# Swapping side chains on a minibinder for Immunity protein 22

The target is Immunity protein 22 from Mucilaginibacter.

Target sequence: MDYTITPYESLGNISLGLHRNEIRELLKEPYTEFYRSESSKAPIDFYVDLGLLINYEENFLCEAIEIVKPANPILFTIELLNLPYASVEEQIADWDDGLKIMSTGFTSYKFGVGVYAPNRDDSPNEISESVIVFKKGYYD

Starting binder sequence: MRRRVTVRVKRDVKDTEEELSRVEVKSIDLDEAEELVREARVVGVPAMSRDVAVIIVERDGELEAYIVNLEDGELVVEYE

The two are predicted to dock like this:
Amino acid sequence: MDYTITPYESLGNISLGLHRNEIRELLKEPYTEFYRSESSKAPIDFYVDLGLLINYEENFLCEAIEIVKPANPILFTIELLNLPYASVEEQIADWDDGLKIMSTGFTSYKFGVGVYAPNRDDSPNEISESVIVFKKGYYD
Amino acid sequence: MRRRVTVRVKRDVKDTEEELSRVEVKSIDLDEAEELVREARVVGVPAMSRDVAVIIVERDGELEAYIVNLEDGELVVEYE
């Protein structure tokens, strides 16, 4: 599968804003459905073999994609889950002077991408845990 | 500091995706996850993000799957 990130638009062939049914037809893989809480009407589809958690709005349009191993998400030429976290942060910071860096990773509002690395303070050269690709307005 | 819950995982379970398709996934918070891991053995963590973790546990010979809402805390995984 193609894991190339197009900022605010897509992960490979999976466009942000696609309907759940279209994504399921596109991927054609086993998935597990769950919700963040019992009161939530916004589902998540976890495609374990692809390393994708597809987050939907209540209208079932894709608003964000969370990406874990075995996926290999690529932003430009940077392999976000195959390089040391510190190298990823440094390279993205060269492209985004407004990069929001926190104790658990960073968020690039310029590119609509977040990287989760909870051990970065103690182990900055470990691989990050996950990446999120999100649509405009996801974080307000 | 953020609230942290440590889980210990036995690495020899390799068919977690097939097991996920056969069980109902339940939602819990981090405090509930802490109590759960005292009573059940964690056999897989197929996903870990900023906001959620998905864990598979064994209890009384049966598999159960949970999504853990992390909020502003974290789940720390140690492999055995």

Every structure and effect described here is a prediction, and none comes from a measurement.

## The binder loop facing target L53, E66 and S130

Problem: Binder A47 rests against target F46 and L53. What does A to G at position 47 do?

Solution: The swap is expected to reduce affinity sharply, so the starting design stays the parent, the best so far and the base for the next swap. No reliable pose emerges. Glycine probably leaves a hydrophobic gap and loosens the loop.

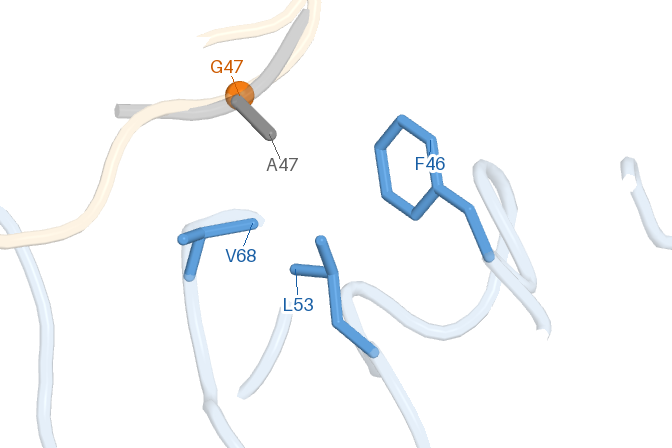
A to G at position 47, laid onto the parent's pose, with the old side chain gray, the new residue orange and target F46, L53 and V68 blue. Dashes in these pictures mark polar contacts in a single prediction; some don't hold up in repeat predictions, and the text doesn't count them.

Problem: Binder S49 hydrogen-bonds to target E66. How does S to N at position 49 fare?

Solution: This design is expected to reduce affinity greatly, and its placement is uncertain. Asparagine can also donate a hydrogen bond, but its longer reach may not suit the space beside target E66.

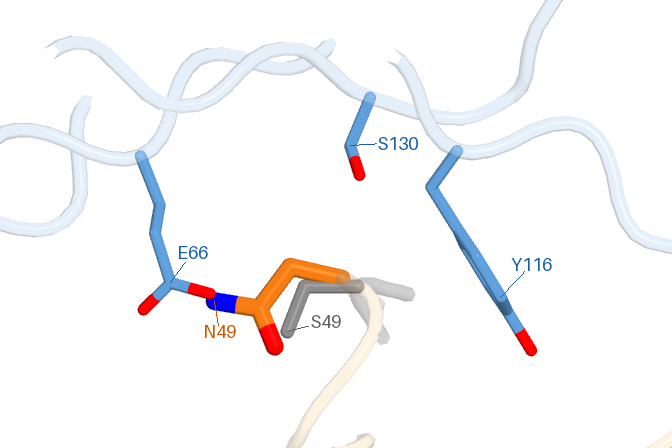
S to N at position 49, overlaid on the parent's pose, with target E66, Y116 and S130.

Problem: The backbone of binder M48 hydrogen-bonds to target S130. What follows from M to Y at position 48?

Solution: Tyrosine is expected to reduce affinity. There is no dependable pose to inspect, but a rigid ring may be harder to accommodate than flexible methionine while keeping that backbone bond aligned.

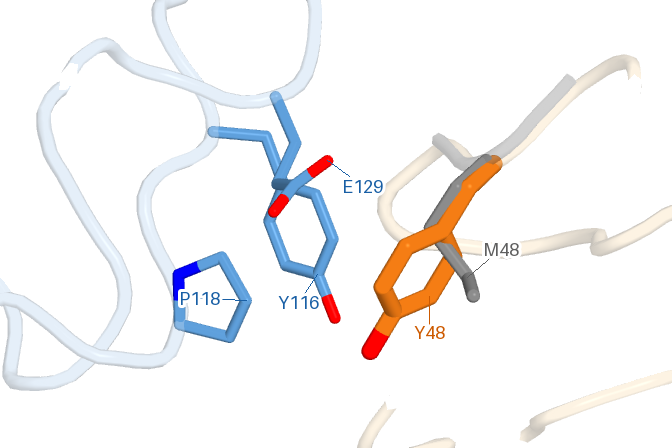
M to Y at position 48, with target Y116, P118 and E129.

Problem: Binder E19 has no steady partner, R50 lies against target Y116, and binder V52 meets target R36. What happens with E to S at position 19, R to F at position 50 and V to T at position 52?

Solution: Together they are expected to reduce affinity severely, and the binding geometry is unresolved. Losing arginine's charge or making position 52 polar could matter, but no swap can be singled out.

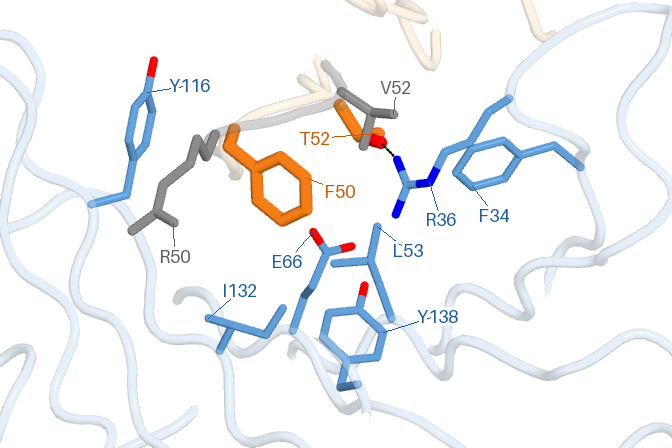
R to F at position 50 and V to T at position 52, with target F34, R36, E66 and Y116.

Problem: What if S to K at position 49 replaces the hydroxyl bonded to target E66 with a positive charge?

Solution: Lysine is expected to reduce affinity by a wide margin, and no trustworthy pose results. Opposite charges attract, but this side chain is probably too long for the site.

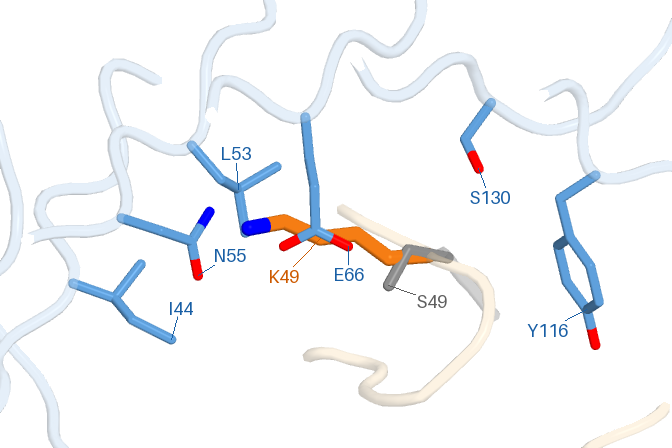
S to K at position 49, laid onto the parent's pose, with target L53, N55, E66 and S130.

## The loop and the edges of the interface

Problem: Binder E74 makes no lasting contact with the target. Does E to F at position 74 matter?

Solution: Predicted affinity is about the same, and the parent stays. The new ring leans on target P118, but such a peripheral contact may bury too little surface to count.

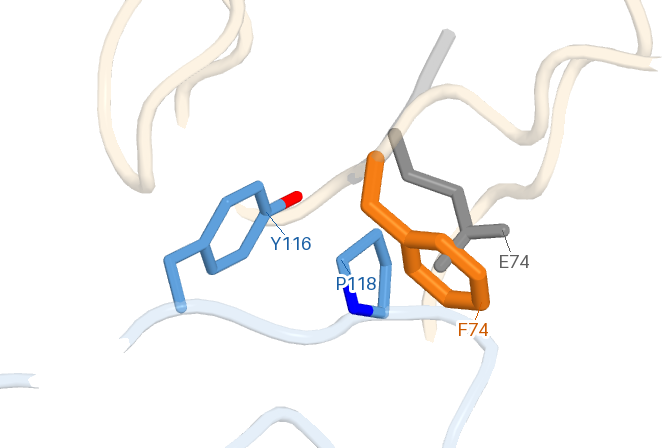
E to F at position 74, with target Y116 and P118.

Problem: S to T at position 49 adds a methyl group to the residue bonded to target E66. What is the effect?

Solution: Threonine is expected to enhance affinity greatly, and this design becomes the parent. Binder T49 keeps the hydrogen bond and also fits against target E66 and S130. The methyl probably fills spare room, while the branching may hold the hydroxyl in position.

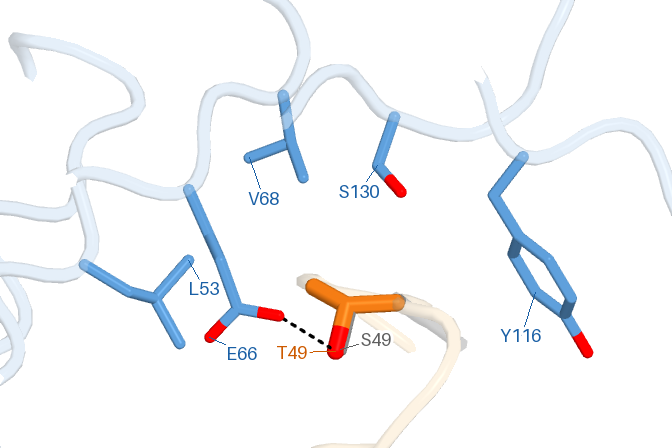
S to T at position 49, with target L53, E66, V68 and S130.

Problem: In this parent, binder M48 touches target E129 and keeps its backbone bond to target S130. What does M to G at position 48 do?

Solution: Removing the side chain is expected to reduce affinity steeply, and the binder cannot be placed with confidence. Glycine could still make the backbone bond, so methionine likely contributes packing or loop stability, which tyrosine also seems unable to match.

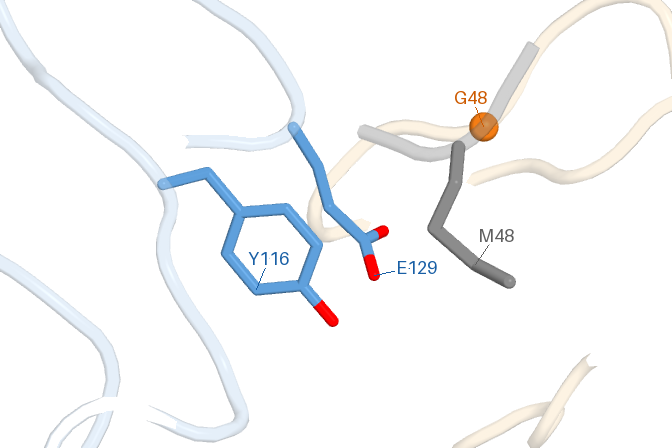
M to G at position 48, with target Y116 and E129.

Problem: Binder E17, in the first helix, only grazes target V48. How does E to A at position 17 compare?

Solution: Affinity is expected to hold steady, so the parent keeps E17. Alanine settles against target V48, apparently too small a gain to register.

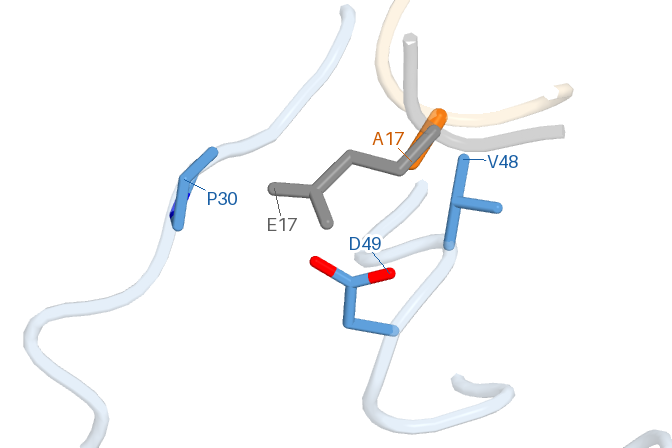
E to A at position 17, with target P30, V48 and D49.

Problem: Binder T49 bonds to target E66 and sits snugly against it and target S130. What about T to I at position 49?

Solution: Isoleucine is expected to reduce affinity drastically, leaving no clear pose. It keeps the branching but is larger and lacks the hydroxyl. Taken with asparagine and lysine, this suggests that the site needs both small size and a hydroxyl.

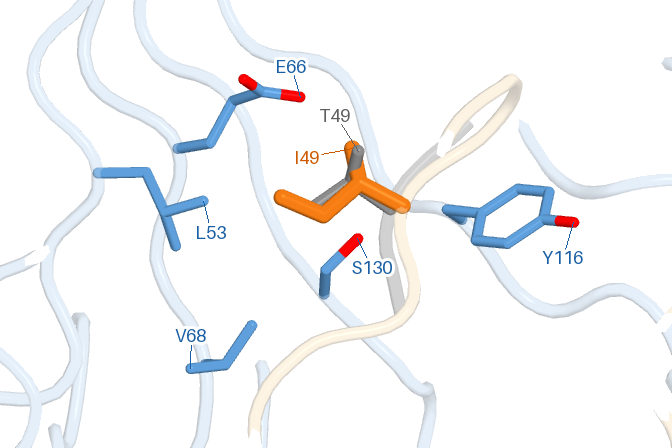
T to I at position 49, with target L53, E66, V68 and S130.

Problem: Binder E74 now brushes target Y116 and P118. What comes of E to V at position 74?

Solution: Little change in affinity is expected, and the swap is not kept. Valine skims the same residues. With phenylalanine also neutral, this position seems to contribute little.

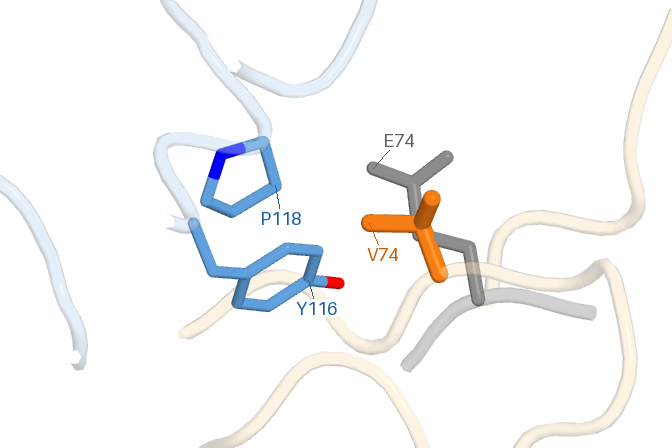
E to V at position 74, with target Y116 and P118.

## Around target F34, R36 and F46

Problem: Binder R50 hydrogen-bonds to target T107 and lies along target Y116. Binder V54 contacts target F34 and F46, and binder I67 also meets F34. How do R to G at position 50, V to W at position 54 and I to V at position 67 fare together?

Solution: The combination is expected to reduce affinity strongly. Binder G50 hardly reaches target Y116, the bond to target T107 disappears, and binder T49 loses its packing with target S130. Binder W54 and V67 retain the old contacts, with W54 adding target T32, and binder V52 gains target F34. A slackened loop or a crowding tryptophan could be responsible, but this design cannot separate them.

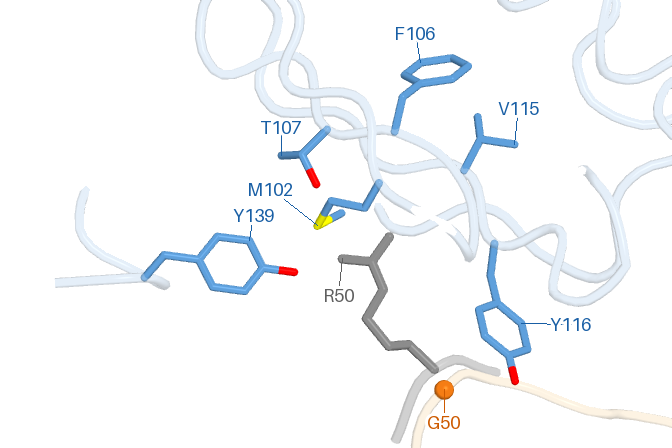
R to G at position 50, with target F106, T107 and Y116.

Problem: Binder D51 rests on target R36 and forms a salt bridge with it, but also sits near the like charge of target E66. What does D to T at position 51 change?

Solution: The design is expected to leave affinity roughly unchanged, so D51 stays. Threonine hydrogen-bonds to target R36. Relief from repulsion may offset the lost salt bridge.

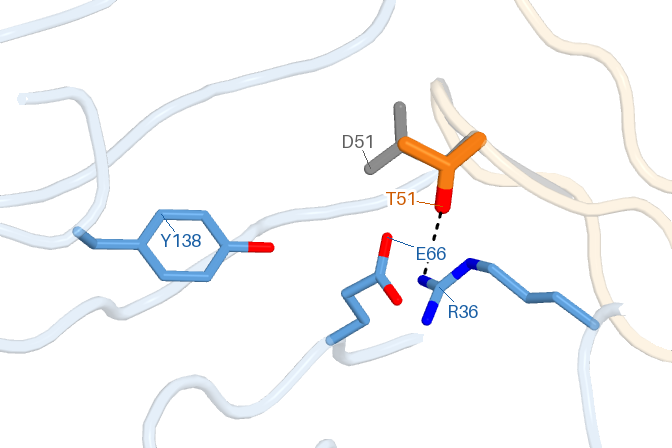
D to T at position 51, with target R36, E66 and Y138.

Problem: Binder P46 presses against target F46. How does P to V at position 46 turn out?

Solution: No appreciable shift in affinity is predicted, and proline remains. Valine still covers target F46, although binder A47 loses contact with target L53. A compact nonpolar side chain may be all that position 46 needs.

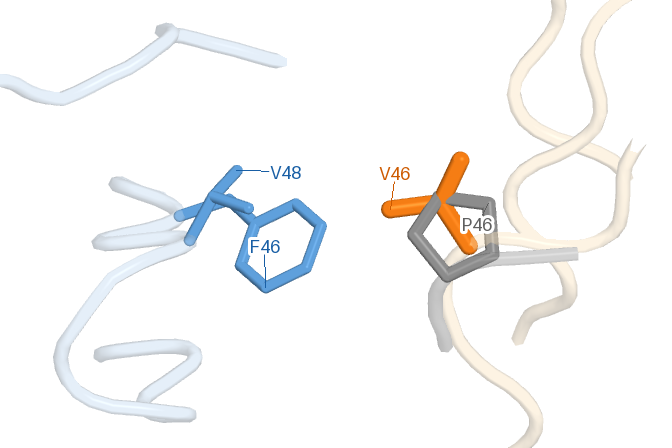
P to V at position 46, with target F46 and V48.

Problem: Binder A47 nestles among target F46, L53 and V68. Binder D51 pairs with target R36, whose backbone bonds to binder N69. What results from A to I at position 47, D to E at position 51 and N to T at position 69?

Solution: These swaps are expected to reduce affinity. Binder I47 keeps target F46 and V68 but loses L53. Binder E51 touches target E66, bonds to it through the binder backbone, and hydrogen-bonds to target Y138. Binder T69 keeps the old bond and adds packing with target F34 and R36. Elsewhere, binder L20, V25 and S27 lose their links to target F46, F34 and Y35, respectively. The binder may have shifted, with local gains costing distant contacts, though the responsible swap is unknown.

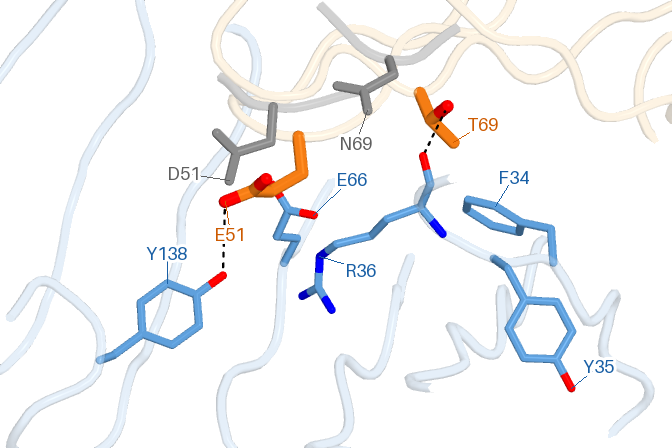
D to E at position 51 and N to T at position 69, with target F34, R36, E66 and Y138.

Problem: Binder I67 lies against target F34. What is the effect of I to A at position 67?

Solution: The smaller residue is expected to enhance affinity, and it joins T49 in the parent. Binder A67 still touches target F34, while binder V52 moves its contact from target R36 to F34. Trimming the side chain probably lets the binder's strands settle more comfortably around the ring.

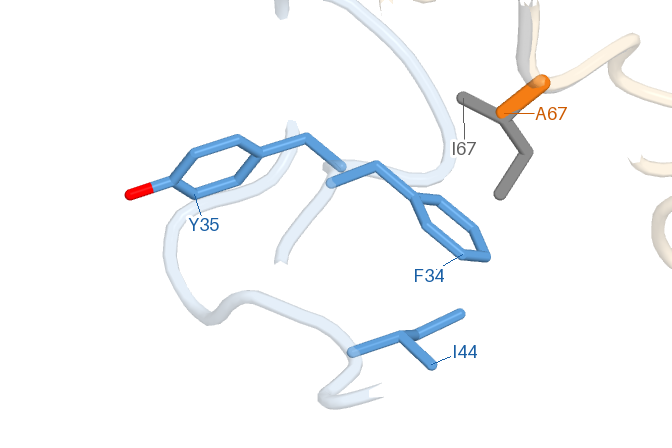
I to A at position 67, with target F34, Y35 and I44.

Problem: Binder D15 has no steady contact, and E17 just reaches target V48. Binder D51 pairs with target R36 close to target E66. What do D to I at position 15, E to A at position 17 and D to N at position 51 do together?

Solution: The trio is expected to enhance affinity and is kept. Binder I15 grazes target V48 and D49. Binder A17 meets target P30 and D49, with its backbone bonding to the latter. Binder N51 stays against target R36 and hydrogen-bonds to target E66. Binder L20, S27 and N69 gain packing with target T32, S37 and R36, respectively. Removing negative charges near acidic target residues plausibly helps, but no single swap earns the credit, and A17 alone is neutral in an earlier parent.

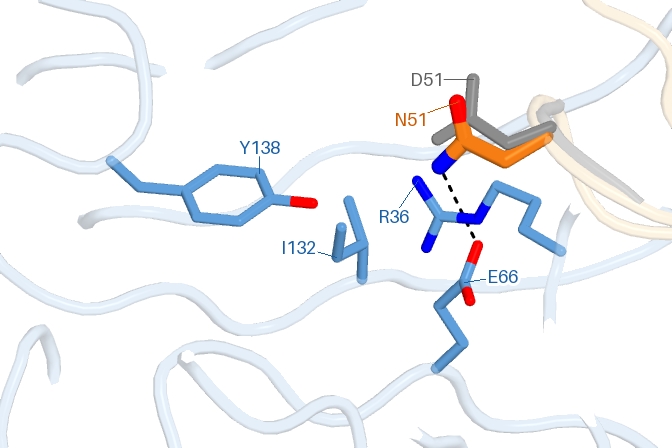
D to N at position 51, with target R36, E66, I132 and Y138.

## The whole interface

The best design carries I15, A17, T49, N51 and A67. Together these are expected to enhance affinity greatly over the start, and the interface is predicted with confidence.

Final binder sequence: MRRRVTVRVKRDVKITAEELSRVEVKSIDLDEAEELVREARVVGVPAMTRNVAVIIVERDGELEAYAVNLEDGELVVEYE

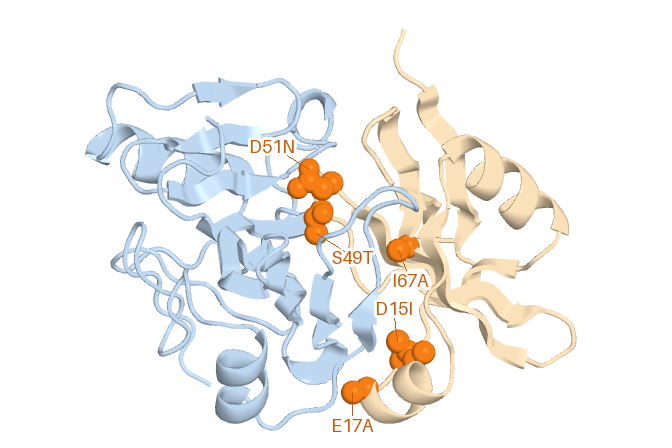
The final complex, with the target pale blue, the binder pale orange and side chains that differ from the start as orange spheres.

The predictions favor a closely fitted binder loop at positions 46 to 51. Position 49 needs a small hydroxyl-bearing side chain for target E66, preferably threonine. Alanine suits position 47, facing target F46, L53 and V68, and methionine suits position 48, whose backbone bonds to target S130. Arginine at position 50, against target Y116, and a neutral hydrogen-bond donor at position 51 also look useful, though that support comes from combined swaps.

Beyond the loop, the predictions favor modest nonpolar side chains around target F34 and F46, supplied by binder L20, V25, V52, V54 and A67. Binder S27 and N69 add hydrogen bonds to the target's backbone. Position 46 accepts proline or valine, and position 74 is indifferent to the swaps tried. The things to avoid are glycine at positions 47 and 48, tyrosine at position 48, larger side chains without a hydroxyl at position 49 and, more tentatively, negative charge near target D49 and E66.